# Reshaping a minibinder for glycine cleavage system H protein

The target is the glycine cleavage system H protein from Agaricomycetes incertae sedis.

Target sequence: MAARLIPRVFSAGLAPRASFQFAHATARSQFLSMRAIATKKYTPEHEWVLYDDATKIGTISITDYAQKALGDVVFVELPAIGTELAQGDNIGAVESVKAASDIYAPISGKIIEVNKGLDDKPGLLNADPEGEGWLCKIEASKPEEIDSLLDEAAYKQLCEEGHQE

Starting minibinder: DLYEDLAELFDRRIEKYRGSKNPEESAKQAKTRLRNLREALDPEERKIYREFLRALLEEYKDDPELAGYREVIKEVLAE

Modelled complex:
């Protein structure tokens, strides 16, 4: 069995409730919902999504941790524009010399853009995995799913717990 | 061991090739994957890679589903 698997380890924990109550129906809550906010979230499968809540568009790729584990990337399988996905559906794959890993959708939605630069330069995933190495953009169909994903601190803790040194 | 890594990687690649419904696009992807992998290897590793590809051609010489895949391998080996 050749595939290098990055195991799933966690489901979402308990959500904080007190600050949620204060945001719901005030004029300030209404005002804040009109502002563009970019939120970066992570999955236990080592994907990130940078979500713009004004446009409902998320930019997706693998984390720096994942690209280090894979090694030199030689091929990226990108999803087709227009594909509709549920959270956790397979969207593509990344292949290195020694391993391959499937990529899963962090949130539900429709693929609206793919990074065709990865067809020519798959090594962008190694050089700049959380920047120019973006894979695709998804228009969220269930924006609330963003809250189910790991924040940076939780993701770093997951990586440290899975790493022996 | 590069040879074992190649065996595992190509088991996955061949499975994906068999499942494809677009033979022209599958051949393009296969060719790109073969070339990209070659370019990621140093000269000694490329010798091992060429031997591995020749072994794949022999292993699958009678598999009609992989006729297009074998032609792509032959093309890349000739480069």

All structures and effects described here are computed predictions, unverified by experiment.

## Charges on helices 1 and 2

With p.Leu9Ala + p.Arg33Glu in place, the target is predicted to be engaged worse than by the starting design, our initial baseline. In that design, Leu9 on helix 1 rests against the target's Glu95, while Arg33 on helix 2 lies on its Phe75 and forms salt bridges with its Glu77 and Glu95. The mutant cannot be placed reliably. Lost packing and charge repulsion could both contribute.

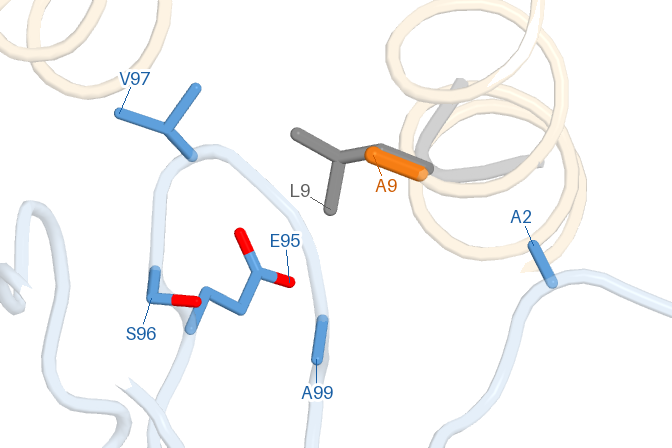
The p.Leu9Ala replacement, overlaid on the earlier pose near target Glu95 and Val97, with the old side chain gray, the new one orange and target residues blue. These views use one predicted model apiece and draw its polar contacts as dashes; a bond that most other predictions lack is treated as absent in the text.

When it comes to p.Glu8Arg, predicted binding stays about where it was. Glu8 on helix 1 has no persistent partner, and arginine only grazes the target's Lys98. This position seems too peripheral for its charge to matter much, and the baseline stands.

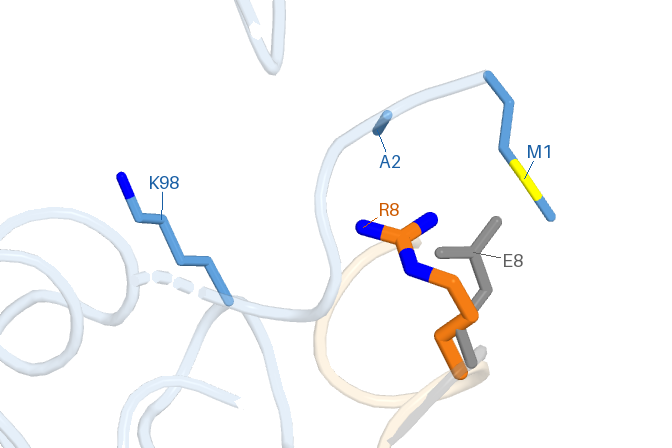
The p.Glu8Arg replacement beside target Met1, Ala2 and Lys98.

After p.Arg12Glu + p.Asn36Asp, the binder is expected to lose affinity. Arg12 on helix 1 ordinarily touches the target's Ala100 and pairs with its Asp102. Asn36 on helix 2 leans on the target's Val74 and hydrogen-bonds to its backbone. No dependable pose emerges, perhaps because glutamate repels Asp102, or because aspartate lacks asparagine's hydrogen-bond donor.

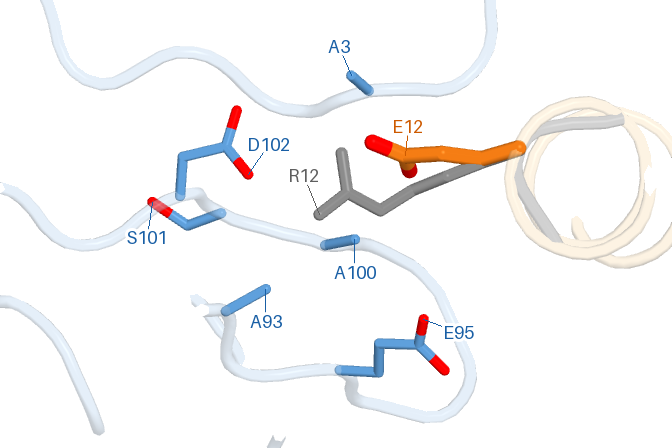
The p.Arg12Glu replacement, overlaid on the earlier pose near target Ala100 and Asp102.

## Side chains facing the target's strands

Swapped into the baseline, p.Asp5Asn + p.Arg12Phe greatly boosts predicted binding. On helix 1, Asn5 keeps the contact that aspartate made with the target's Lys98. Phe12 gives up arginine's salt bridge but spreads across the target's Ala93, Glu95, Ala100, Ser101 and Asp102, while the binder's Lys16 picks up a bridge to Asp102. A flat ring plausibly suits a strand surface with small alanine side chains, although the replacements are not tested separately. This mutant becomes the baseline.

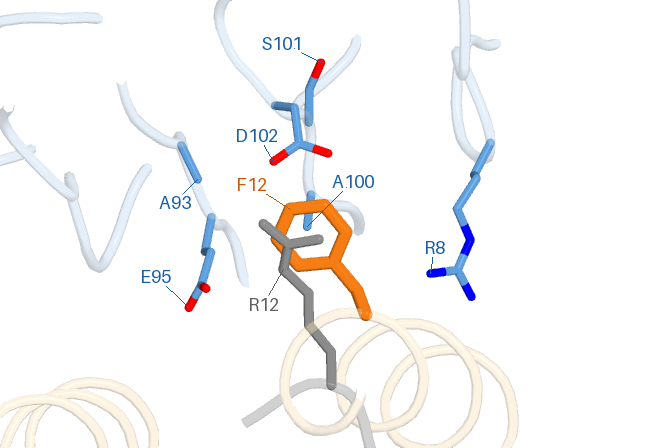
The p.Arg12Phe replacement with target Ala93, Glu95, Ala100, Ser101 and Asp102.

With p.Leu2Met in place, the modelled binder engages the target about as well as the baseline does. Leu2, near the start of helix 1, only brushes the target's Val97. Methionine makes no lasting contact, and the binder's Leu41 also loses touch with Val97. These losses apparently cost little, and leucine stays.

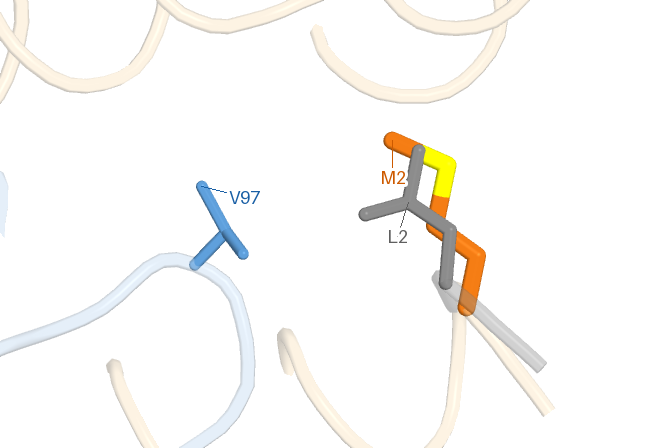
The p.Leu2Met replacement near target Val97.

As for p.Arg33Glu alone, predicted binding gets much worse. Arginine covers the target's Phe75 and Glu95 and balances the charges of its Glu77 and Glu95. Glutamate would put a negative charge between these acids, a likely reason why the mutant has no reliable pose. This replacement is therefore damaging even with the binder's Leu9 intact.

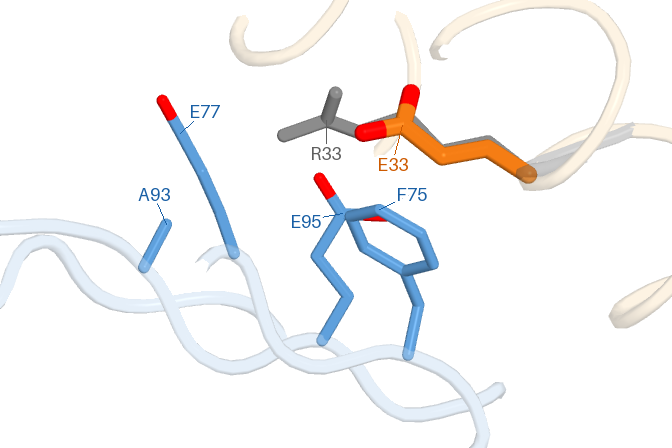
The p.Arg33Glu replacement, overlaid on the earlier pose near target Phe75, Glu77 and Glu95.

After p.Phe12Trp + p.Glu15Gln, the binder shows a computed loss in affinity. Tryptophan still reaches the target's Ala93, Glu95 and Ala100, but not its Ser101 or Asp102. Position 15 on helix 1 has no regular partner as either residue. The larger ring may fit less snugly, though an effect of glutamine cannot be excluded.

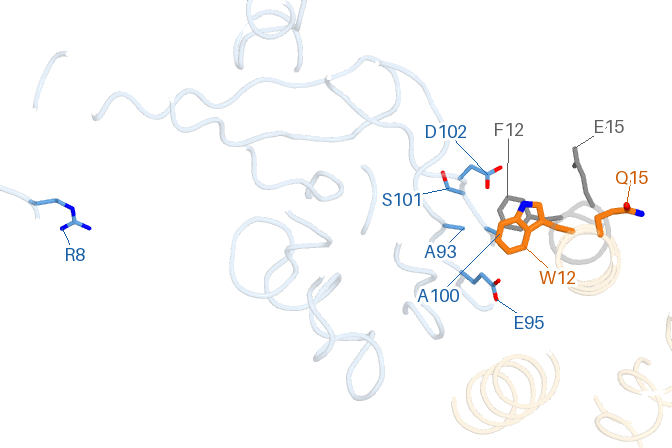
The p.Phe12Trp + p.Glu15Gln replacements with target Ala93, Glu95, Ala100, Ser101 and Asp102.

## Around the target's Val97 and Glu95

Introduced into the baseline, p.Leu37Val severely impairs predicted binding. Leu37 on helix 2 makes a hydrophobic contact with Val97 in a target loop, and the mutant cannot be positioned with any certainty. Valine is shorter and less favorable in helices, so it may fall short of Val97 or unsettle its own helix.

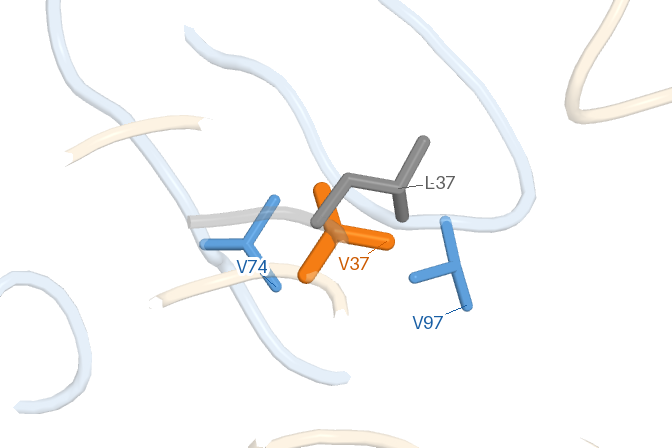
The p.Leu37Val replacement near target Val74 and Val97.

With p.Phe12Leu + p.Ala40Leu, the target is expected to be engaged far worse. The baseline has its Phe12 ring spread over the target's strands, and Ala40 on helix 2 just within reach of the target's Val74 and Val97. The mutant's placement is uncertain. Leucine might cover too little at position 12, crowd position 40, or both.

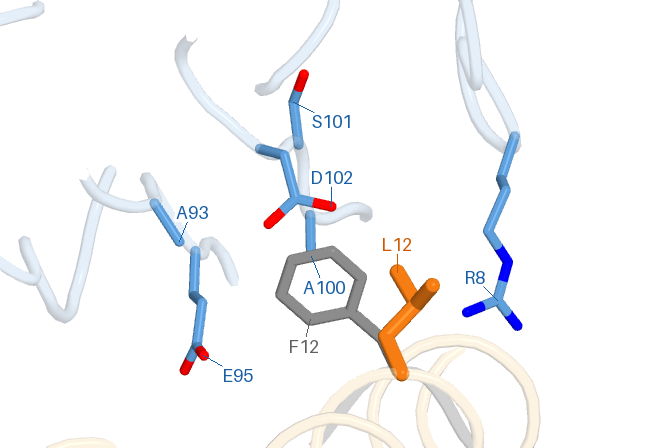
The p.Phe12Leu replacement, overlaid on the earlier pose near target Ala93, Glu95, Ala100 and Asp102.

In the case of p.Leu2Tyr + p.Gln29His, modelled binding gets much worse. Leu2 only skims the target's Val97, and Gln29 on helix 2 scarcely meets its Glu77, yet the mutant yields no trustworthy pose. Such faint contacts do not explain so large a decline.

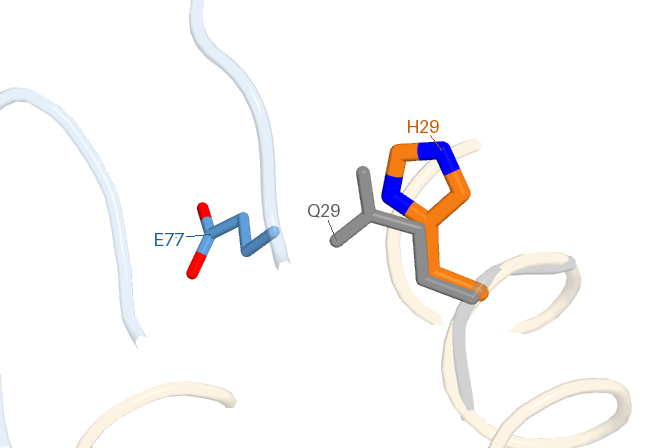
The p.Gln29His replacement, overlaid on the earlier pose near target Glu77.

After p.Arg13Ile + p.Glu45Asp, the binder is predicted to show a large loss in affinity. Arg13 on helix 1 lies along the target's Glu95 and forms a salt bridge with it, whereas Glu45 on helix 3 makes no consistent contact. The mutant has no settled pose. Losing the bridge is the likelier cause, but the pair leaves this unproven.

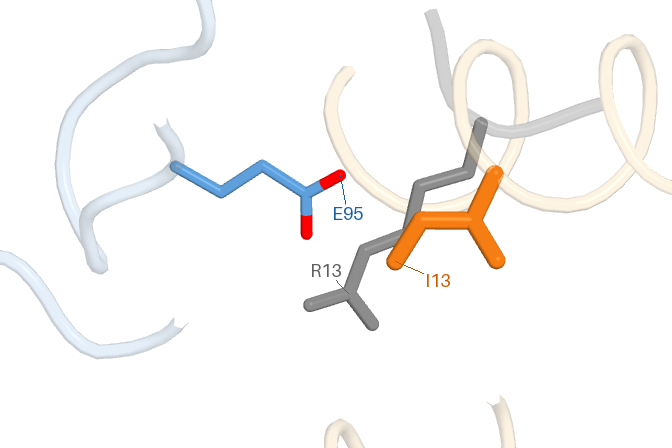
The p.Arg13Ile replacement near target Glu95.

## The target's Glu77, Asp102 and Asp119

Swapped into the baseline, p.Glu15Arg + p.Thr32Lys strongly boosts computed binding. Position 15, previously without a partner, now forms a salt bridge with the target's Asp102. On helix 2, Lys32 preserves threonine's contact with the target's Phe75 and adds a hydrogen bond to the backbone of its Asp119. Long, positive side chains seem well suited to these acidic surroundings, though the share of each is unknown. Both enter the baseline.

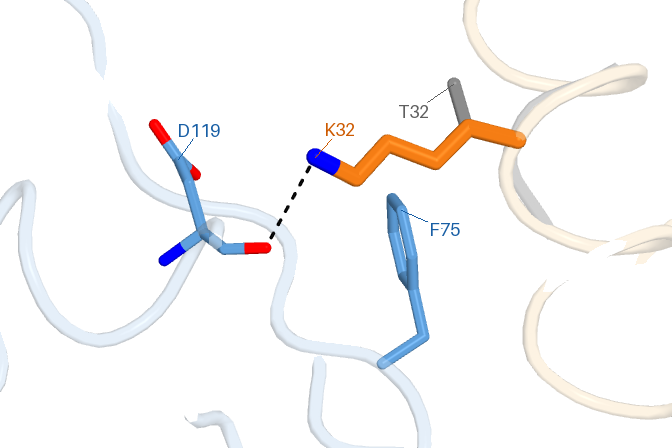
The p.Thr32Lys replacement with target Phe75 and Asp119.

With p.Lys32Tyr + p.Leu41Met in place, predicted engagement is far worse than the baseline's. Tyr32 still meets the target's Phe75 but drops the bond to its Asp119. Met41, in the loop after helix 2, loses leucine's contact with the target's Val97. Elsewhere, the binder's Arg33 no longer lies against target Glu95, and its Lys16 gains a hydrogen bond to target Asn90. The losses presumably outweigh that gain.

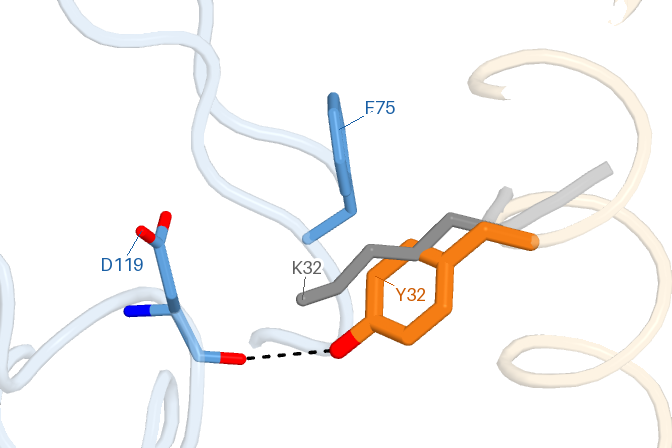
The p.Lys32Tyr replacement with target Phe75 and Asp119.

When it comes to p.Lys16Leu + p.Leu41Lys, expected binding falls steeply. Lys16 on helix 1 normally bridges the target's Glu77 and Asp102, and Leu41 sits against its Val97. The mutant cannot be placed securely. Each replacement looks mismatched, with a hydrophobic group facing acids and a charge facing valine.

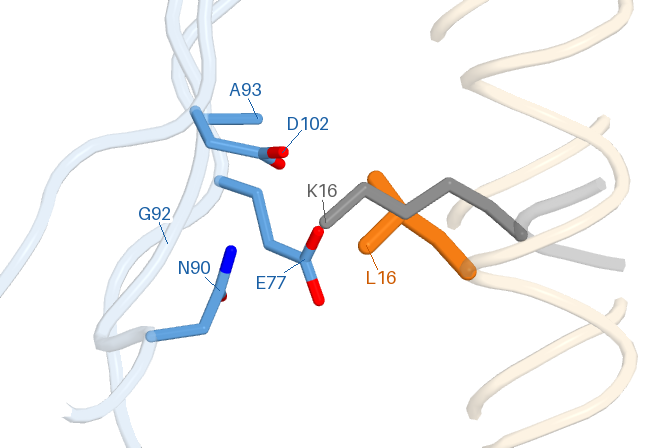
The p.Lys16Leu replacement near target Glu77, Asn90 and Asp102.

After p.Lys16Tyr + p.Arg33Leu, the binder shows a large predicted loss in affinity, and its pose is unresolved. The replacements remove the charges that pair with the target's Glu77, Glu95 and Asp102. Leucine might still touch the target's Phe75, but neither new side chain can form a salt bridge, which may explain the decline.

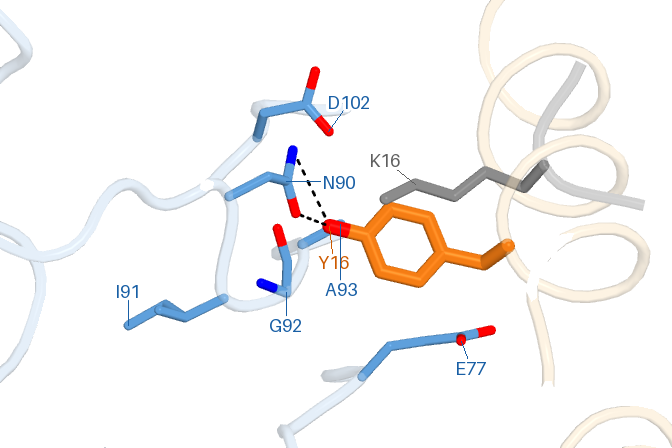
The p.Lys16Tyr replacement near target Glu77, Asn90 and Asp102.

Placed in the baseline, p.Phe12Tyr + p.Lys16Glu sharply impairs modelled binding and leaves no credible pose. Tyrosine adds a hydroxyl to the ring covering the target's strands, while glutamate faces the target's Glu77 and Asp102, formerly lysine's partners. Repulsion is a plausible cause, so this mutant says little about tyrosine alone.

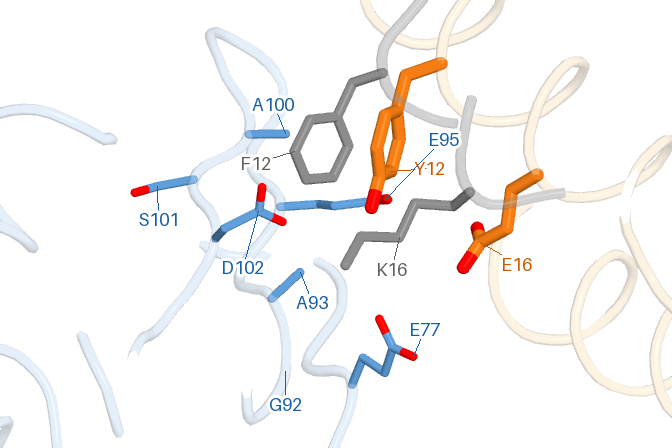
The p.Phe12Tyr + p.Lys16Glu replacements near target Glu77, Ala93, Ala100 and Asp102.

## Within the binder's first two helices

With only p.Phe12Leu in place, the target is predicted to be engaged far worse. Of the patch that phenylalanine covers, leucine keeps just the target's Ala100, and the binder's Lys32 also slips off target Phe75. Hydrophobicity alone appears insufficient here. Together with the tryptophan mutant, this suggests that the ring's size and shape matter.

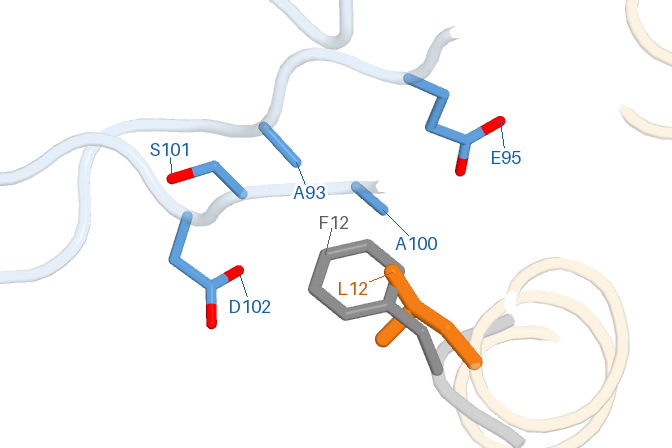
The p.Phe12Leu replacement with target Ala93, Glu95, Ala100, Ser101 and Asp102.

As for p.Ser26Ala, predicted binding gets better. Neither residue at this helix 2 position maintains contact with the target. However, the binder's Lys32 gains a salt bridge to target Asp119, and its Ala40 settles against target Val74. Alanine favors helices and may help indirectly by steadying this one. The replacement is kept.

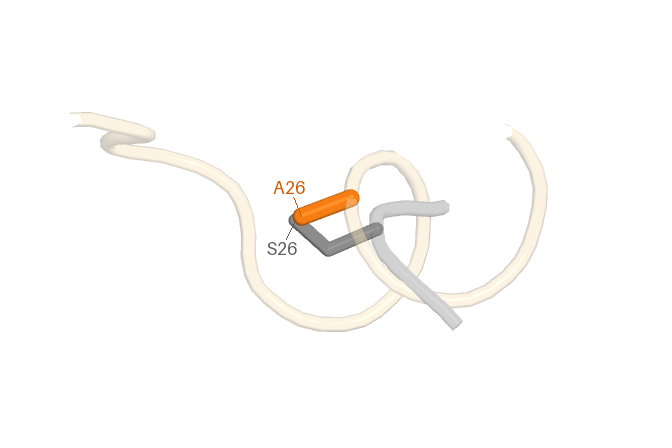
The p.Ser26Ala replacement, with no target residue close enough to be drawn.

## The assembled interface

The best design carries p.Asp5Asn + p.Arg12Phe + p.Glu15Arg + p.Ser26Ala + p.Thr32Lys. It is predicted to bind far better than the starting design, with a confidently modelled interface.

Final sequence: DLYENLAELFDFRIRKYRGSKNPEEAAKQAKKRLRNLREALDPEERKIYREFLRALLEEYKDDPELAGYREVIKEVLAE

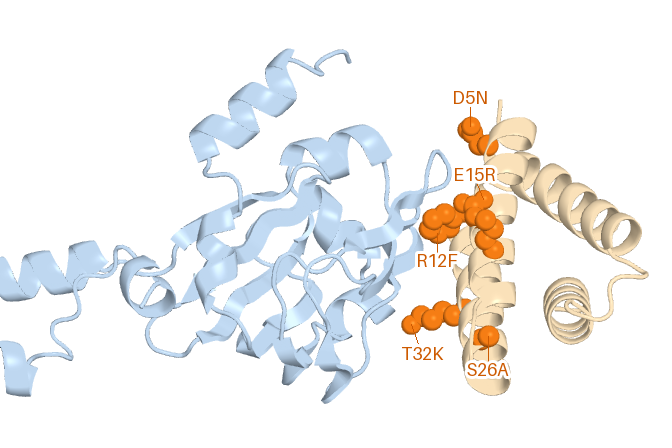
The whole final complex, with the target pale blue, the binder pale orange and side chains that differ from the start shown as orange spheres.

The predictions favor phenylalanine at binder position 12, covering the target's Ala93, Glu95 and Ala100 through Asp102, with long positive side chains for the nearby acids. The binder's Arg13 pairs with target Glu95, Lys16 with Glu77 and Asp102, and Arg33 with Glu77 and Glu95. Its Lys32 reaches target Asp119 and, like Arg33, rests on Phe75. Arg15 belongs to a favorable pair of replacements, but its bridge is not among the final contacts.

The models also favor hydrophobic side chains opposite the target's valines, with Leu37 and Leu41 against Val97 and the small Ala40 against Val74. The binder's Asn36 bonds to the Val74 backbone, Leu9 and Asn5 touch target Glu95 and Lys98 respectively, and Ala26 seems to help from outside the interface.

The clearest things to avoid, each predicted to be costly on its own, are leucine at binder position 12, glutamate at 33 and valine at 37. Paired replacements also caution against removing the positive charge at 13, 16 or 32, or placing an acid opposite the target's acidic residues.